# Nanobody substitutions against a copper-translocating P-type ATPase

A methionine at the very start of the target chain offers a flexible, nonpolar side chain at a site built largely from strands. The target is the copper-translocating P-type ATPase of Actinobacillus delphinicola, possibly only one domain of it, and the binder is a nanobody. All structures and changes in binding described here come from computation, not experiment.

Target sequence: MKTTVLKLSELSCGHCVASTKKALEAVPGVVSADVTIDKAIVLGDVDAHALIKAVKDAGYKAQLENDDHTIVLNLSDLSCDHCVGTTKKALEAVPGVSDVQVSLNKAIVKGDASPEALITAVEKAGYKATLASAK

Starting nanobody, numbered sequentially along the chain: QVQLQESGGGLVEAGGSLRLSCLGSGLLSSFNVMGWFRQAPGKEREFVASIFWEYGSTNYADSVKGRFTISRDNAKNTVYLQMSSLKPEDTAVYYCAGFDYYGYEVWGQGTQVTVSS

Predicted starting complex, target first:
Amino acid sequence: MKTTVLKLSELSCGHCVASTKKALEAVPGVVSADVTIDKAIVLGDVDAHALIKAVKDAGYKAQLENDDHTIVLNLSDLSCDHCVGTTKKALEAVPGVSDVQVSLNKAIVKGDASPEALITAVEKAGYKATLASAK
Amino acid sequence: QVQLQESGGGLVEAGGSLRLSCLGSGLLSSFNVMGWFRQAPGKEREFVASIFWEYGSTNYADSVKGRFTISRDNAKNTVYLQMSSLKPEDTAVYYCAGFDYYGYEVWGQGTQVTVSS
Repeated sequence: MKTTVLKLSELSCGHCVASTKKALEAVPGVVSADVTIDKAIVLGDVDAHALIKAVKDAGYKAQLENDDHTIVLNLSDLSCDHCVGTTKKALEAVPGVSDVQVSLNKAIVKGDASPEALITAVEKAGYKATLASAK
Repeated sequence: QVQLQESGGGLVEAGGSLRLSCLGSGLLSSFNVMGWFRQAPGKEREFVASIFWEYGSTNYADSVKGRFTISRDNAKNTVYLQMSSLKPEDTAVYYCAGFDYYGYEVWGQGTQVTVSS
């Protein structure tokens, strides 16, 4: 089960938000939805096309939000350039990673890999990571 | 890597109340949405309640609406389910779960709730 994030447009009021939420919740496979004037977050195993269509049929516009995320990890137990290189390789191996920059105390990771997968990869390499931020 | 641990289940008489807790080993704010689900013997697991992390909006299954309240405490890294006016049909194993944008999902081990008539 996953979340799908949609960018919404042409909503103008709280009534539009309520109508959009009802439309999304009516799609088979949707468990719950959170809707604001400019965004929807939908929980469920549902094709994004079906969600976009439901919003369009309700009279509004939706598109998948781009998911090129930047995740910042705090790193510890790195003591040298070898440790930085090992950590960079471990993060690059995670599916969905597009770019990695690593220093002794920080990693900046771009792509669509989850924070949990990145932290696990650092820990398997022998170091410690915690989430500093995710967009 | 985040692990979820439920607590607070037990035996309670019909009409009674329980508060379930879900503690994370890592930041629960890394999830887009947290939820409670339940599974009675011989039945499929069903949705109970959800809380979306960014704005704190909540959703409930029709069967528990008005009786159950999901809430969170960011400082304690914990999500709660306050259950009131409990009925025998609320008897189930209750699971805490977290879901993110990337399709990563984490489930707790579950806590038994038994409502006697």

Initially, the binder's CDR2 lies across target residues S32 to T36, while CDR3 covers target M1 and L43 and pairs with the backbone of T3.

## Step 1: S30→N and Y101→R

Together, S30→N and Y101→R are expected to enhance affinity. In CDR1, N30 gains a hydrogen bond to target E116, where serine had no stable partner. In CDR3, R101 keeps tyrosine's contacts with target T3 and V5, and its long, cationic side chain adds a salt bridge and a hydrogen bond to E65. Either substitution may be responsible, and both enter the current lead.

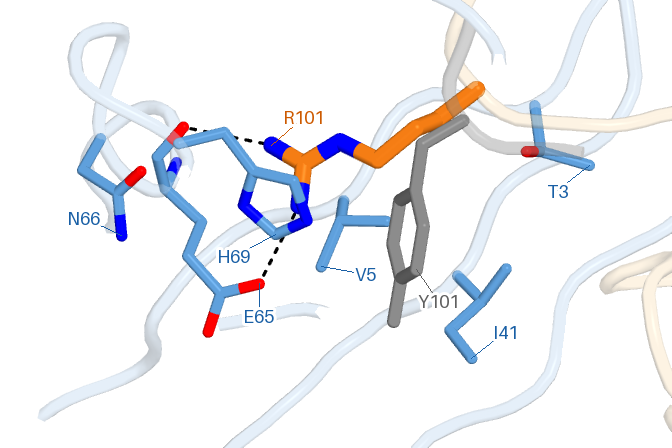
Y101→R, with the old side chain gray, the new one orange and target residues, including T3, V5 and E65, blue. Here and below, any dashes link polar atoms that lie close in one sampled model; only those that persist from model to model count as bonds in the text.

## Step 2: V33→L and Y55→R

V33→L with Y55→R is expected to enhance affinity greatly. L33 in CDR1 trades contact with target T3 for the nonpolar L43. R55 in CDR2 still rests against target T36 and adds a salt bridge to D34, although binder E54 loses its own to target K39. Better charge and hydrophobic matching may both contribute, and both substitutions are kept.

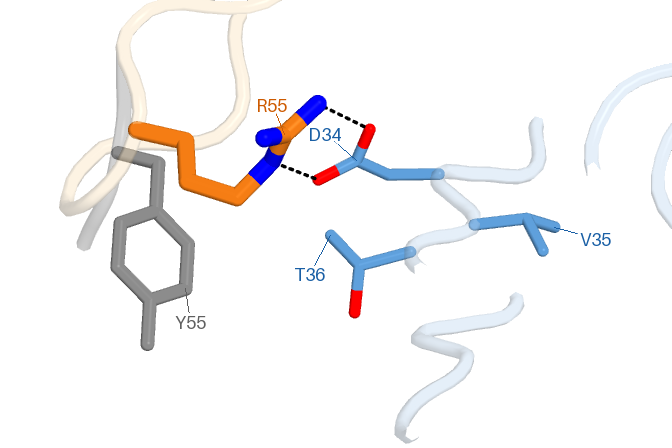
Y55→R beside target D34, V35 and T36.

## Step 3: S50→T and E54→S

The CDR2 pair S50→T and E54→S is expected to reduce affinity. Threonine retains the hydrogen bond to target S32 and adds packing, while neither residue at position 54 engages the target steadily. These local contacts do not explain the decline, though hydrogen bonds to target E116 and T3 disappear elsewhere. The current lead stands.

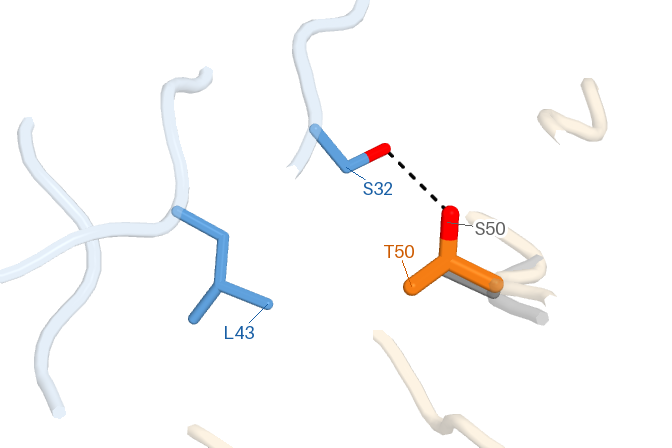
S50→T with target S32 and L43.

## Step 4: L33→A, S50→T and D100→N

Enhanced affinity is expected from L33→A, S50→T and D100→N. The binder shifts, and the small A33 gives up target L43. T50 adds packing against target S32, N100 in CDR3 adds a hydrogen bond to target Q101 while holding T3, and binder E54 regains target K39. No single substitution can be credited, and all three join the current lead.

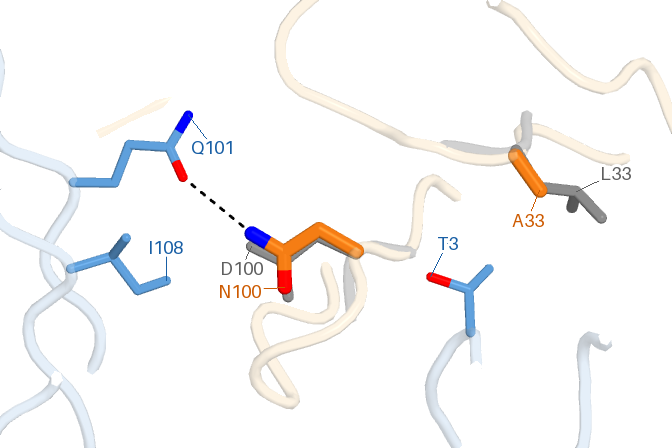
D100→N and L33→A near target T3, Q101 and I108, with the old binder superposed on the new pose.

## Step 5: R101→Y and Y102→F

Combining R101→Y with Y102→F is expected to reduce affinity. Y101 loses target E65 and V5. In the current lead, Y102 hydrogen-bonds to target D67 and K106 and lies against T70, V72 and I108; phenylalanine, lacking the hydroxyl, contacts only target Q101 and I108. Lost polar interactions are a plausible cause, and the pair is dropped.

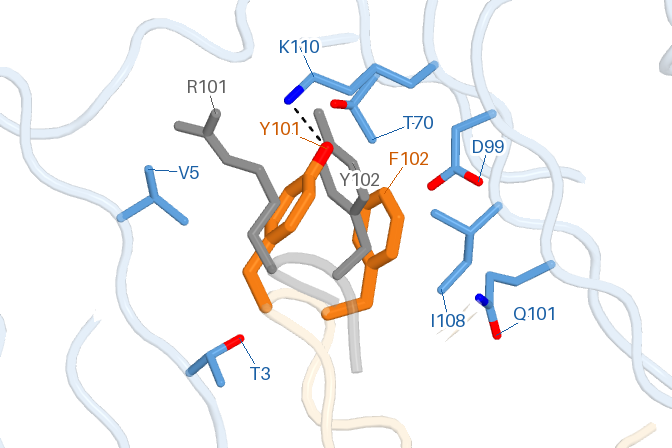
R101→Y and Y102→F among target T3, V5, Q101, I108 and K110.

## Step 6: S57→D, R101→K and G103→V

S57→D, R101→K and G103→V are expected to reduce affinity sharply. In CDR2, D57 replaces a hydrogen bond to target D34 with a probably repulsive pairing of negative charges. K101 stays positive yet loses target E65, suggesting that arginine's reach or shape matters. V103 finds no lasting contact where glycine grazed target K2. None is kept.

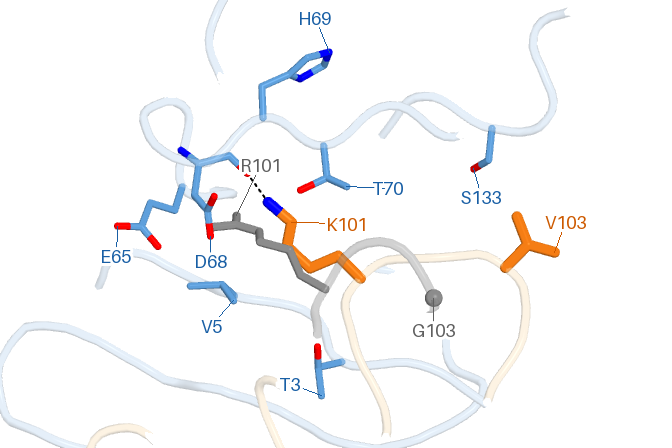
R101→K and G103→V with target T3, V5, E65 and T70.

## Step 7: F99→Y and R101→Y

With F99→Y and R101→Y, affinity is expected to fall. Y99 covers target M1 and L43 as phenylalanine does, but Y101 exchanges target E65 and V5 for H69. The binder moves, and its Y102 loses target D67. The missing salt bridge may again contribute, and the current lead is unchanged.

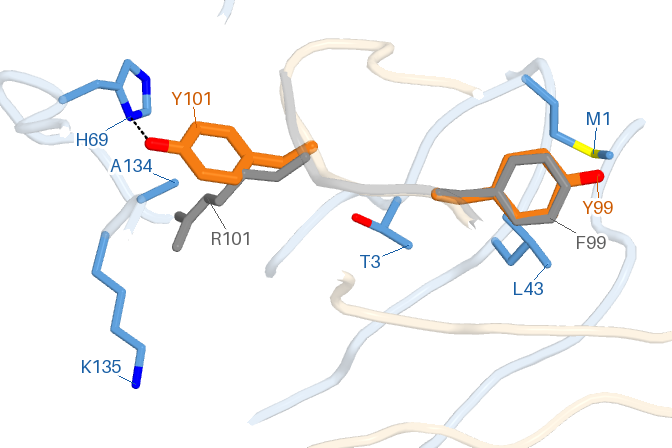
R101→Y and F99→Y near target M1, T3, L43 and H69, with the old binder superposed on the new pose.

## Step 8: N30→S and N100→D

The reversions N30→S and N100→D are expected to leave affinity about the same. Both positions lose target Q101, while the backbone pairing of residue 100 with target T3 survives. The asparagine contacts therefore seem dispensable, although new packing by binder Y102 could compensate. The current lead retains both asparagines.

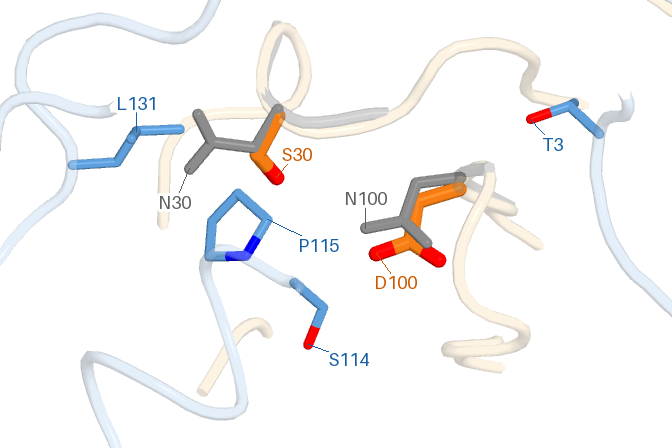
N100→D and N30→S with target T3, S114 and P115, with the old binder superposed on the new pose.

## Step 9: F99→L and R101→Q

F99→L plus R101→Q is expected to reduce affinity greatly. Leucine still reaches target M1 and L43, though with less surface to offer than a ring. Neutral Q101 keeps target T3 and V5 but forfeits both interactions with E65. Either change could underlie the loss, and neither is adopted.

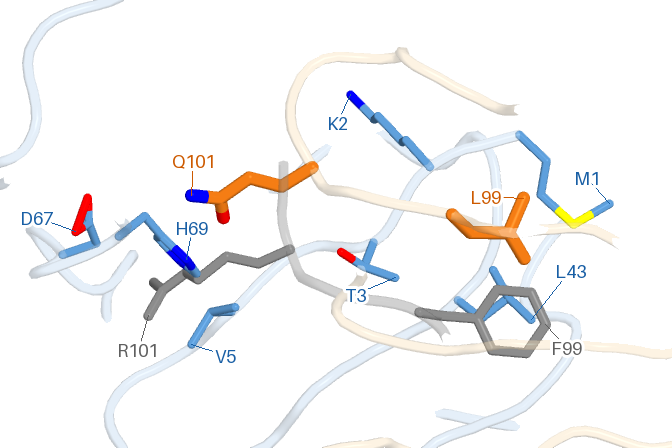
R101→Q and F99→L beside target M1, T3, V5 and L43.

## Step 10: F52→K, Y102→I and E105→S

For F52→K, Y102→I and E105→S, a large reduction in affinity is expected. The variant cannot be placed reliably, so its contacts are unknown. In the current lead, F52 spans target S32, A33, D34 and I41, Y102 covers the patch around target V72, and E105 hydrogen-bonds to the backbone of target M1. Disturbing all three may remove too much support, and the variant is discarded.

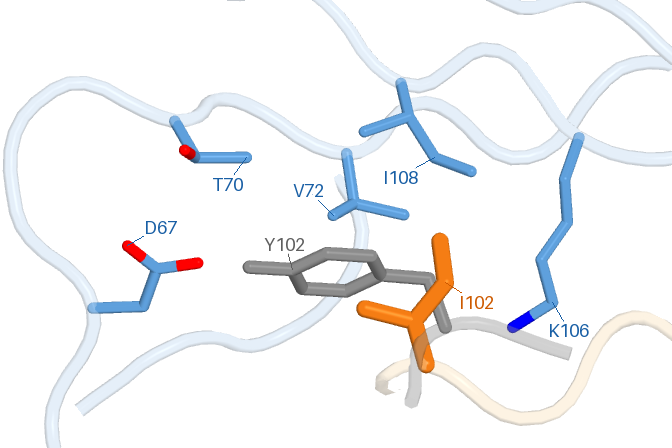
Y102→I overlaid on the earlier pose, near target D67, T70, V72, K106 and I108.

## Step 11: T50→A and F99→S

T50→A and F99→S are expected to reduce affinity markedly. Alanine cannot keep the side-chain hydrogen bond to target S32. In a shifted pose, S99 bonds to the backbone of target M1 and T3 but leaves L43. The new polar contacts apparently fail to repay these losses, so the current lead remains.

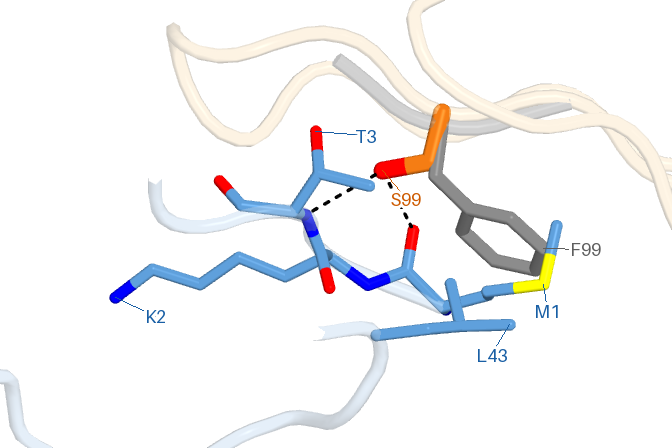
F99→S with target M1, K2, T3 and L43, with the old binder superposed on the new pose.

## Step 12: M34→V, T50→S and R55→Y

Affinity is expected to drop steeply with M34→V, T50→S and R55→Y. S50 keeps its hydrogen bond to target S32 but not its packing, and Y55 keeps target T36 without the D34 salt bridge. Binder residue 34 in CDR1 has no stable target contact in either form, so any effect there is probably indirect. All three are set aside.

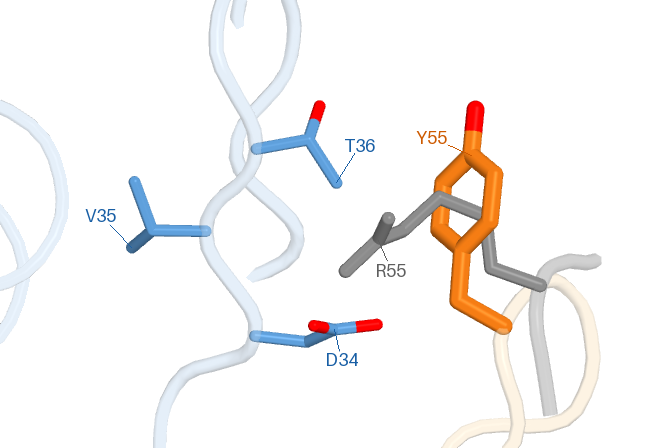
R55→Y beside target D34, V35 and T36.

## Step 13: F52→I, Y102→H and G103→F

Introducing F52→I, Y102→H and G103→F is expected to reduce affinity severely. No dependable pose emerges, so contacts cannot explain the result. Two well-packed aromatics are replaced and a flexible CDR3 glycine becomes bulky, any of which might spoil the fit. None is carried forward.

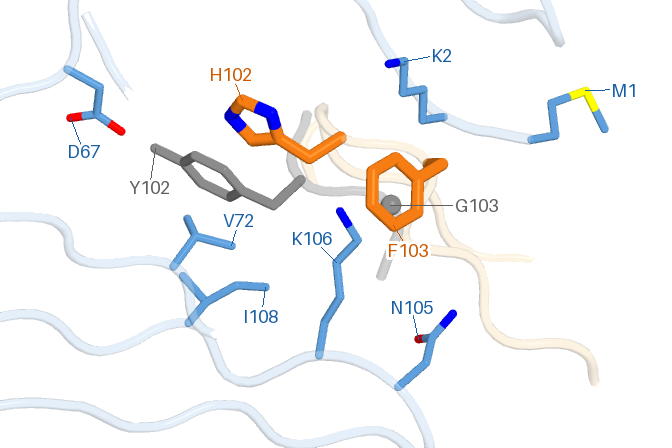
Y102→H and G103→F overlaid on the earlier pose, near target K2, D67, V72 and I108.

## Step 14: R55→Y and Y102→L

R55→Y paired with Y102→L is expected to reduce affinity. The binder repositions, and Y55 only brushes target D34 and K39, with no salt bridge. L102 keeps target K106 and I108 and meets their neighbours, but leaves D67, T70 and V72. Losing bonds to two target aspartates plausibly outweighs the new packing, and the current lead holds.

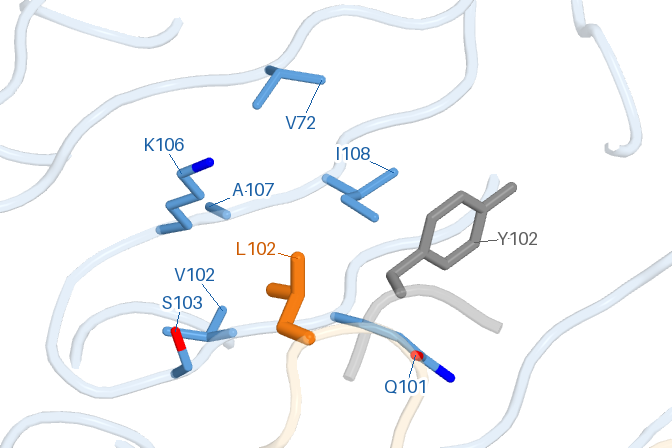
Y102→L among target V72, V102, S103, K106 and I108.

## Step 15: T50→I, Y102→F and Y104→F

Reduced affinity is expected from T50→I, Y102→F and Y104→F, each of which removes a hydroxyl. I50 trades target S32 for L43, and F102 keeps target T70 and V72 but loses D67, K106 and I108. F104 merely skims target K106, whereas tyrosine lay against Q101, S103 and I108. Lost hydrogen bonds and packing may share the cost, and the set is not retained.

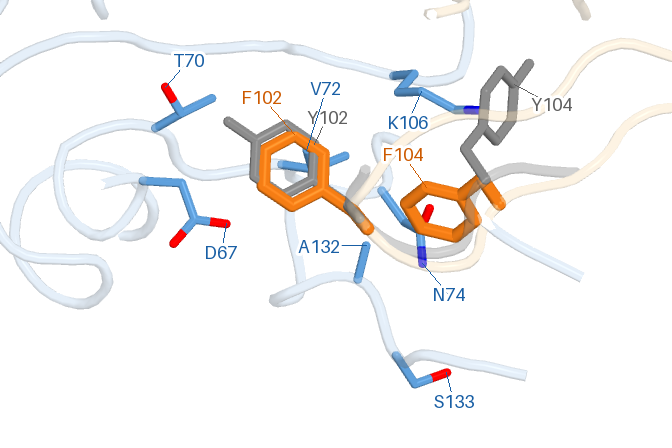
Y102→F and Y104→F near target D67, T70, V72 and K106, with the old binder superposed on the new pose.

## Step 16: T50→L, F99→L and R101→K

T50→L, F99→L and R101→K together are expected to reduce affinity greatly. The modelled placement is too uncertain to assign contacts. L50 lacks the hydroxyl that bonds to target S32, and the other two substitutions each appeared in earlier unfavorable combinations, but their shares cannot be separated. The current lead stays.

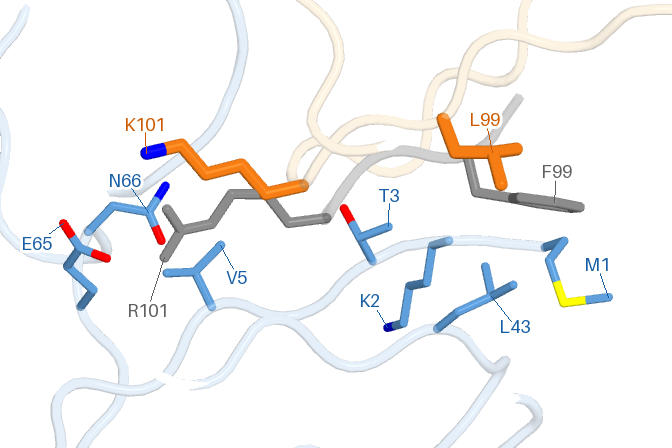
R101→K and F99→L with target M1, T3, V5, L43 and E65.

## The resulting design and the target's preferences

The best design is that of step 4, which differs from the start by S30→N, V33→A, S50→T, Y55→R, D100→N and Y101→R. Its interface is modelled with confidence, and its predicted affinity is far higher than that of the start.

Final nanobody: QVQLQESGGGLVEAGGSLRLSCLGSGLLSNFNAMGWFRQAPGKEREFVATIFWERGSTNYADSVKGRFTISRDNAKNTVYLQMSSLKPEDTAVYYCAGFNRYGYEVWGQGTQVTVSS

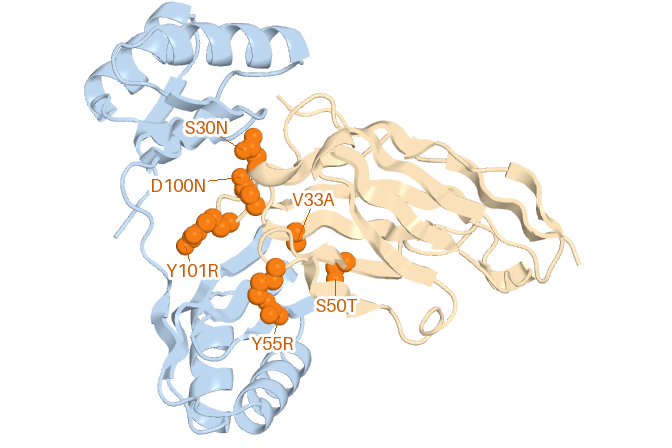
The whole final complex, with the target pale blue, the binder pale orange and side chains that differ from the start as orange spheres.

Because every step combines substitutions, preferences at single positions are inferences. The predictions favor arginine at binder positions 55 and 101, facing target D34 and E65. They also favor aromatic packing, with F52 over target S32 to D34 and I41, F99 over target M1 and L43, and Y102 on target T70, V72 and I108, where it also bonds to D67. A small hydroxyl side chain at binder position 50 suits target S32, and the CDR3 backbone pairs with target T3, while binder positions 30 and 100 tolerate their original side chains.

The predictions disfavor combinations that put an acid beside target D34, replace either arginine (even with lysine at 101), strip the hydroxyl from binder position 50 or 102, remove the ring at 52 or 99, or add bulk at binder G103.